The target was bacteriohemerythrin, a bacterial protein.

Target sequence: MPVKFLWDLRYSVGDEVIDSQHRRLFDLGNEMQNIQLPEVARTIMNLYRHTREHFDTEEQHMKVIGYHELDQHRELHNGLISGLNSLIEKPVDSVAGLERLKKFVYDWIIDHILNHDKKYFEFSQEKIKRNVTISKEISQ

Starting nanobody (VHH), numbered sequentially along the chain: DVQLQASGGGSVQAGGSLRLSCVASQNILDLLNVGWYRQVPGSQRERVALINLANIKYAGSVEGRFTISRDNAKNSIYLQMNNLKPEDSAVYYCRAMNSNIYWGQGTQVTVSS

Computed backbone of the complex, before any changes:
């Protein structure tokens, strides 16, 4: 049965660019839940392009703020990107394979945002709070 | 949450064969990739063989001698290691990835000349 990605504040990380990219990932995930075999190649290509852009944006920011789990996060990103590339080269050609792919994409998006991107967001927010406190102490 | 149990290590003479097994607690068709890594003391773990969705890849040093395979009904992946060399001596780990990375316990492979 098709599932639907419903955006709400649980998924927000407090950054407009990242949140916008996460919403577009939800939109692509919803599109994917409704496709048939002839549409797979185009949908995978669209997911690949957006995902690559989004991961590059996240990794750049993680590098700038010194996120201590950047290398692990990048490895998860590279795994998915490499997997999507292999599906561009050798597309899914069965209904059962397509249904497994739909479920995998749904589970990956939800889990990655809630378990990995939220941790990165928490780290980023703690760093911002610390910098504001230091600035107030200096100006006093 | 994926649990991985690796087995099949042991000692063999050069030119011998071993087969490693790894049993997953989750359906391996639901994983982005599964593979084998190895580590010698003082070095980083290196990728030996990987099944990533549609593709199989091997490290150059083992290509032609090692074969990764899977049995979906048993939730297992295997590494058939033929024509073993002393350089293949290491602790071998299975690894799985979905939105997380999971490691199995290591199994020692020792190849004597």
């Amino acid at each position: 049965m098709p599932v639907k990605f419903l955006w709400d504040l649980r998924y927000s990380v407090g950054d407009e660019v990242i949140d916008s990219q996460h919403r577009r990932l939800f939109d692509l995930g919803n599109e994917m839940q409704n496709i048939q075999l002839p549409e797979v190649a185009r949908t995978i290509m669209n997911l690949y392009r957006h995902t690559r852009e989004h991961f590059d944006t996240e990794e750049q920011h993680m590098k700038v703020i010194g996120y201590h789990e950047l290398d692990q996060h990048r490895e998860l990103h590279n795994g998915l990107i490499s997997g999507l590339n292999s599906l561009i080269e050798k597309p899914v050609d069965s209904v059962a394979g397509l249904e497994r792919l739909k479920k995998f994409v749904y589970d990956w998006i939800i889990d990655h945002i809630l378990n990995h991107d939220k941790k990165y967001f928490e780290f980023s927010q703690e760093k911002i709070k610390r910098n504001v406190t230091i600035s107030k102490e200096i100006s006093q | 949450d994926v649990q991985l149990q690796a087995s099949g290590g042991g000692s063999v003479q050069a030119g011998g064969s071993l087969r490693l097994s790894c049993v997953a607690s989750q359906n391996i068709l639901d994983l982005l990739n599964v593979g084998w890594y190895r580590q010698v003391p003082g070095s980083q773990r290196e990728r030996v063989a990987l099944i990533n969705l549609a593709n199989i890849k091997y490290a150059g040093s083992v290509e032609g001698r090692f074969t990764i395979s899977r049995d979906n009904a048993k939730n297992s992946i295997y590494l058939q290691m033929n024509n073993l060399k002393p350089e293949d001596s290491a602790v071998y780990y299975c690894r799985a990835m979905n939105s997380n990375i999971y490691w199995g316990q290591g199994t020692q492979v020792t190849v004597s000349s």

All structures and binding outcomes described here came from a structure prediction model, and none was measured.

## Mutant 1: I101L

Ile101, in the binder's CDR3, rested against Glu75 and Leu76 of the target. Replacing it with leucine lowered predicted affinity relative to the starting design, which served as the reference. The mutant could not be placed reliably on the target. Since the two residues are isomers, side-chain shape probably mattered here as well as hydrophobicity.

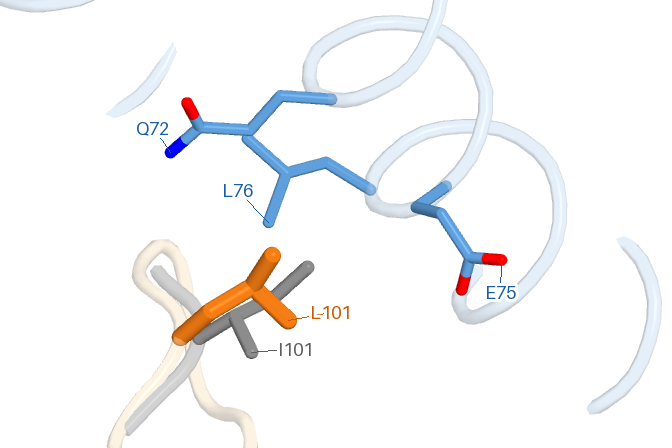
I101L beside target Gln72, Glu75 and Leu76, with the old side chain in gray, the new one in orange and the target's residues in blue. These views use one predicted model apiece and draw its polar contacts as dashes; the discussion ignores those that don't recur across predictions.

## Mutant 2: D30L

Asp30 in CDR1 only grazed the target's Phe104. With leucine in its place, the binder was far less likely to bind, by the model, and its position became uncertain. So slight a contact did not explain the loss, although the aspartate may have supported the loop's shape or offered a useful charge.

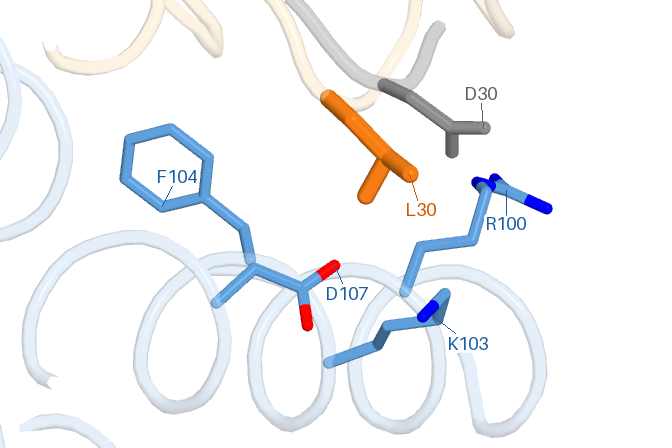
D30L with target Arg100, Lys103, Phe104 and Asp107.

## Mutant 3: I101G

This mutation removed the binder side chain that lay against target Glu75 and Leu76. The mutant underperformed the reference in silico by a wide margin, and no dependable binding geometry emerged. Glycine offers no side-chain packing and loosens the backbone, which may be why it cost more than leucine had.

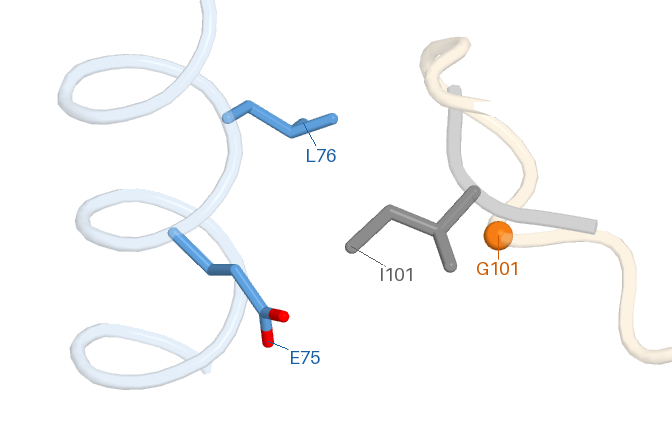
I101G laid onto the earlier design's pose, with target Glu75 and Leu76.

## Mutant 4: N55H

Asn55 in CDR2, which leaned on the target's Ser86, became histidine. Predicted affinity fell sharply. The model did not settle on an arrangement for the complex, so the cause was unclear, but the larger, rigid ring may have fitted poorly against the helix.

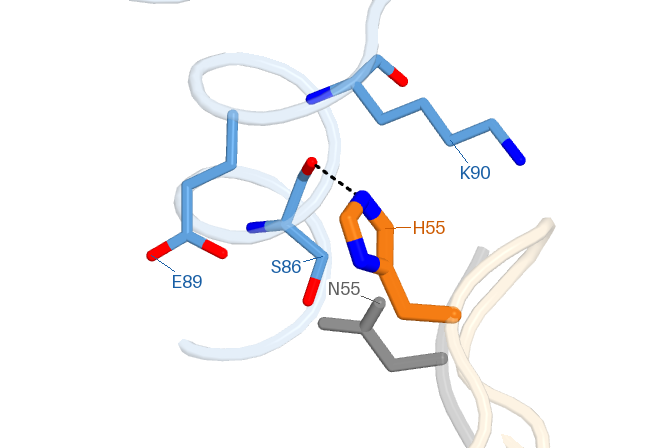
N55H with target Ser86, Glu89 and Lys90.

## Mutant 5: L32F

Leu32 in CDR1 sat against Gly79, Leu80 and Phe104 of the target. Phenylalanine at this position made binding less likely, by the model. The ring kept Leu80 and Phe104 but exchanged Gly79 for Gly83, while the binder's Met97 lost its contact with target Glu75. The added bulk may have shifted the binder on the helix.

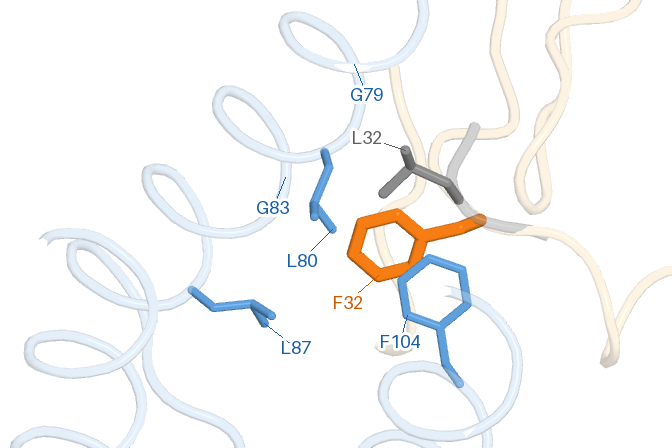
L32F with target Gly79, Leu80, Gly83, Leu87 and Phe104.

## Mutant 6: L32M

The same leucine, with its contacts to target Gly79, Leu80 and Phe104, was changed to methionine. This mutant underperformed in silico, and its placement was unreliable. A flexible, unbranched chain was perhaps a poorer match for the hydrophobic patch than compact, branched leucine.

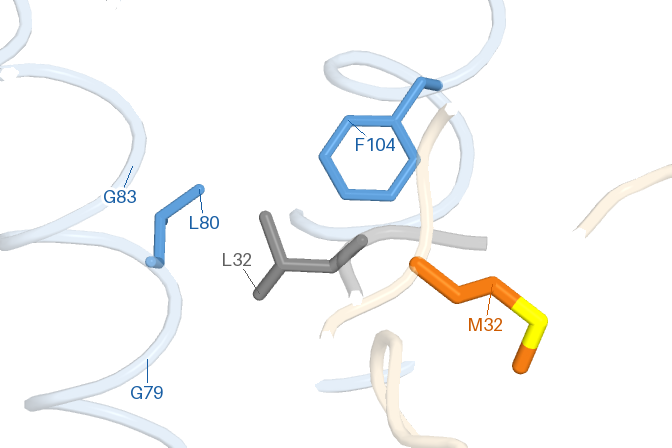
L32M with target Gly79, Leu80, Gly83 and Phe104.

## Mutant 7: L32P

Proline was next substituted for Leu32, opposite target Gly79, Leu80 and Phe104. Predicted affinity was lower than that of the reference, still the starting design. Pro32 retained only Phe104, and a new hydrogen bond from the binder's Asn52 to the backbone of target Gly79 did not compensate. Together, the substitutions at this position suggested that the patch suited leucine's particular size and shape.

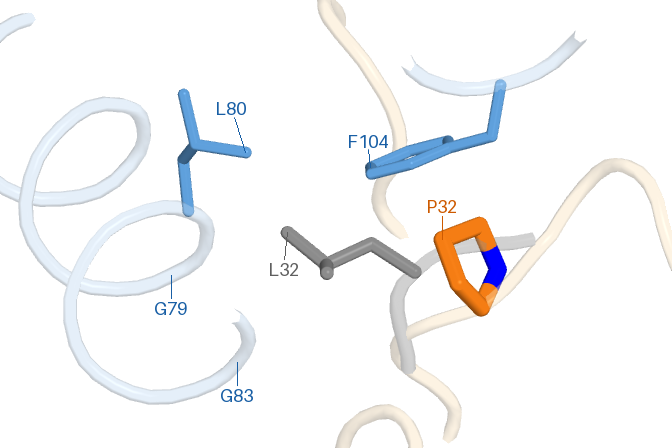
L32P with target Gly79, Leu80, Gly83 and Phe104.

## Mutant 8: N33Q and A54G

Two binder residues changed together: Asn33 in CDR1, which brushed target Gly79, and Ala54 in CDR2, which lightly touched target Ser86 and Lys90. The double mutant outperformed the starting design in silico and became the reference. Gln33 remained in marginal contact with Gly79 and Gly54 had no persistent partner, but the binder's Asn55 gained a hydrogen bond to target Ser86. A small adjustment of CDR2 may have helped, although neither mutation could be credited separately.

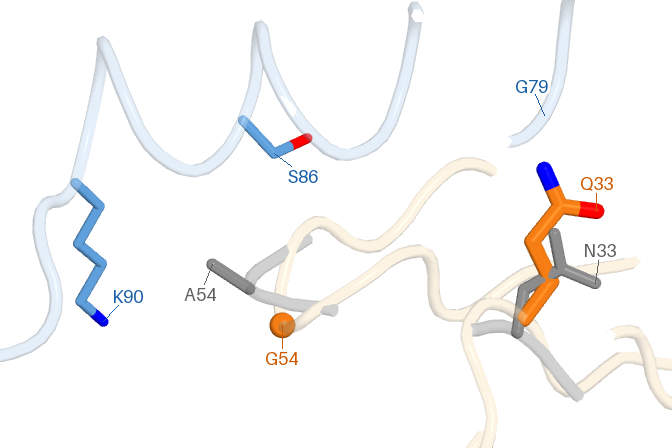
N33Q and A54G with target Gly79, Ser86 and Lys90.

## Mutant 9: L29E

Leu29 in CDR1, lying along the target's Arg100, was replaced by glutamate. Predicted affinity was essentially unchanged, and the mutation was not kept. Glu29 preserved the packing and added a salt bridge to Arg100. The cost of stripping water from the charged groups may have offset their attraction.

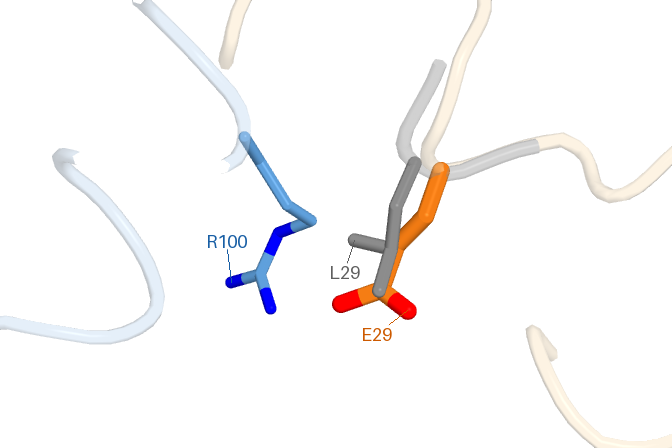
L29E with target Arg100.

## Mutant 10: L53R

Leu53 in CDR2 covered Gly83 and Leu87 of the target. Arginine there left the design much less likely to bind, by the model. Arg53 still met Gly83 but lost Leu87, and the binder's Met97 picked up target Leu76. The likely penalty lay in trading a contact between leucines for a long, charged side chain beside a nonpolar surface.

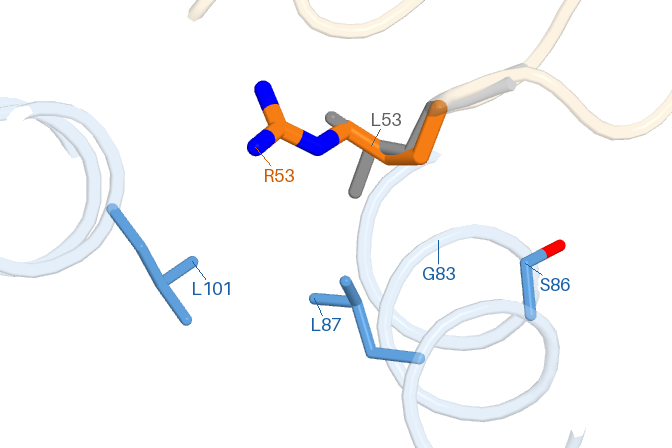
L53R with target Gly83, Ser86, Leu87 and Leu101.

## Mutant 11: I56T

Ile56 in CDR2 had no lasting contact with the target and was changed to threonine. The mutant performed about as well as the reference in silico and was not carried forward. Thr56 also stayed clear of the target, consistent with a position that contributed little to the interface.

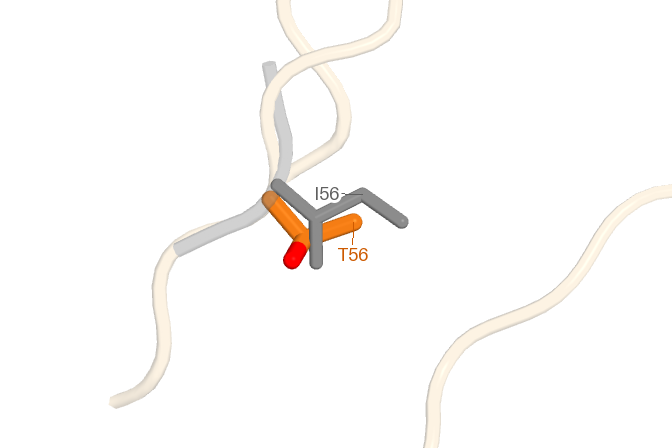
I56T, with no target residue close enough to be drawn.

## Mutant 12: N52R

In the current reference, Asn52 of CDR2 only skimmed target Gly79, Ser82, Gly83 and Ser86. Its replacement by arginine gave a much lower predicted affinity, and the model could not position the binder with any certainty. Arginine may have been too long for this close approach to the helix, or its positive charge unsuitable.

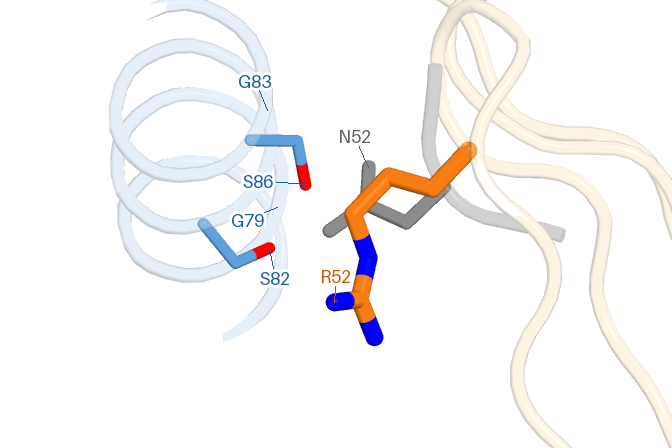
N52R with target Gly79, Ser82, Gly83 and Ser86.

## Mutant 13: N52E

Glutamate was then placed at the same site, where Asn52 loosely faced target Gly79, Ser82, Gly83 and Ser86. The mutant far outperformed the reference in silico and replaced it. Glu52 formed hydrogen bonds to Ser82 and Ser86 and fitted against both serines and Gly83. Slightly longer than asparagine, it probably had the reach to accept hydrogen bonds from the serine hydroxyls, a role that arginine's side chain, a donor, could not fill.

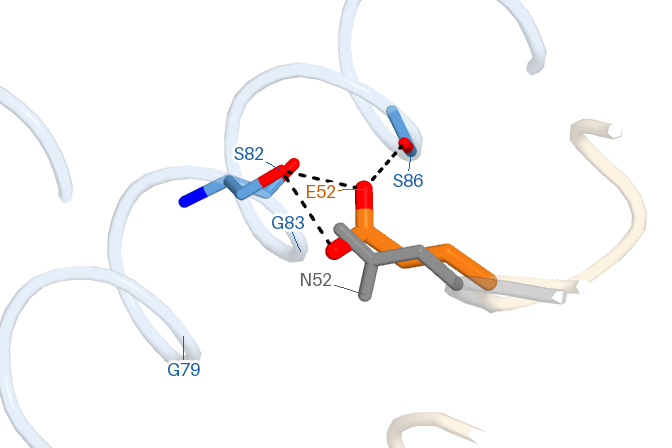
N52E with target Gly79, Ser82, Gly83 and Ser86.

## Mutant 14: N98L

Asn98 in CDR3, hydrogen-bonded through its backbone to the target's Trp108, became leucine. By the model, this mutant was less likely to bind than the reference. Leu98 kept the backbone bond and added contact with target Phe104, so the contacts did not account for the decline. Asparagine may have better supported the loop's conformation.

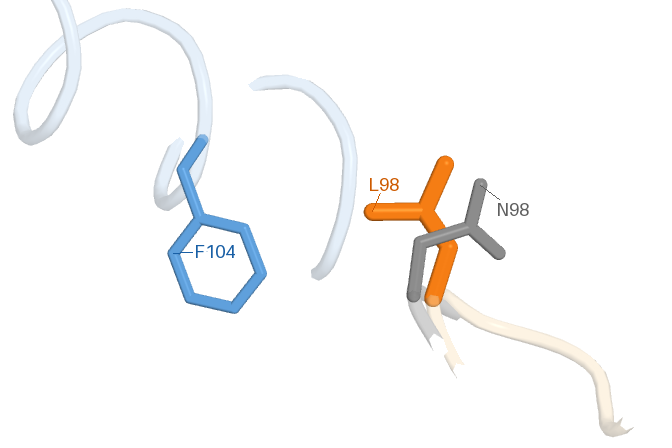
N98L with target Phe104.

## Mutant 15: N55V

Asn55 in CDR2, by now hydrogen-bonded to target Ser86, was changed to valine. Predicted affinity rose, and the mutant became the reference. Val55 gave up the hydrogen bond but nestled against target Ser86 and Glu89. With the binder's Glu52 already bonded to Ser86, compact packing may have been worth more than another polar partner. Histidine's earlier result also fitted a preference for a small residue, though it came from a different background.

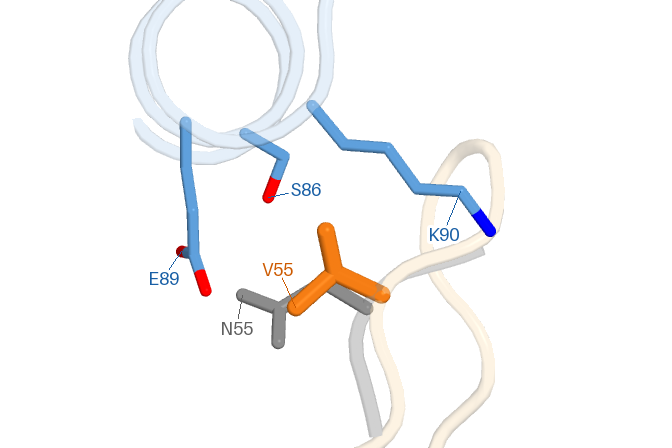
N55V with target Ser86, Glu89 and Lys90.

## What the predictions favored

Mutant 15 was the best design overall, carrying N33Q, N52E, A54G and N55V. Its interface was modelled with confidence, and its predicted affinity was far higher than that of the starting design.

Final sequence: DVQLQASGGGSVQAGGSLRLSCVASQNILDLLQVGWYRQVPGSQRERVALIELGVIKYAGSVEGRFTISRDNAKNSIYLQMNNLKPEDSAVYYCRAMNSNIYWGQGTQVTVSS

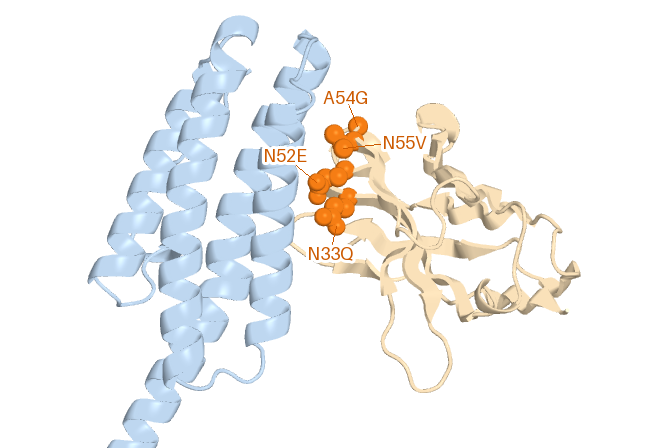
The final complex, with the target in pale blue, the binder in pale orange and the side chains that differ from the start as orange spheres.

The modelled interface followed the target helix running from Glu75 to Glu89. In CDR3, Arg95 formed a salt bridge with target Glu75, Met97 and Ile101 lay against target Glu75 and Leu76, and Asn98, Ser99 and Asn100 made hydrogen bonds to the patch formed by target Trp108, Asp111 and His116. In CDR2, the Gly54 backbone bonded to target Lys90, and Lys57 to target Ser82. Of these CDR3 residues, only Asn98 and Ile101 were varied, and both were best left unchanged.

The predictions favored branched aliphatic side chains on the target's nonpolar surfaces: Leu32 against Gly79 and Phe104, Leu53 against Gly83 and Leu87, and Ile101 against Leu76. They also favored glutamate at binder position 52 to bridge target Ser82 and Ser86, compact valine at 55, and retention of Asp30. Positions 29 and 56 tolerated the substitutions tried. The changes to avoid, by the model, were arginine at 52 or 53, histidine at 55, leucine at 30 or 98, and any of the tested replacements for Leu32 and Ile101, even the conservative ones.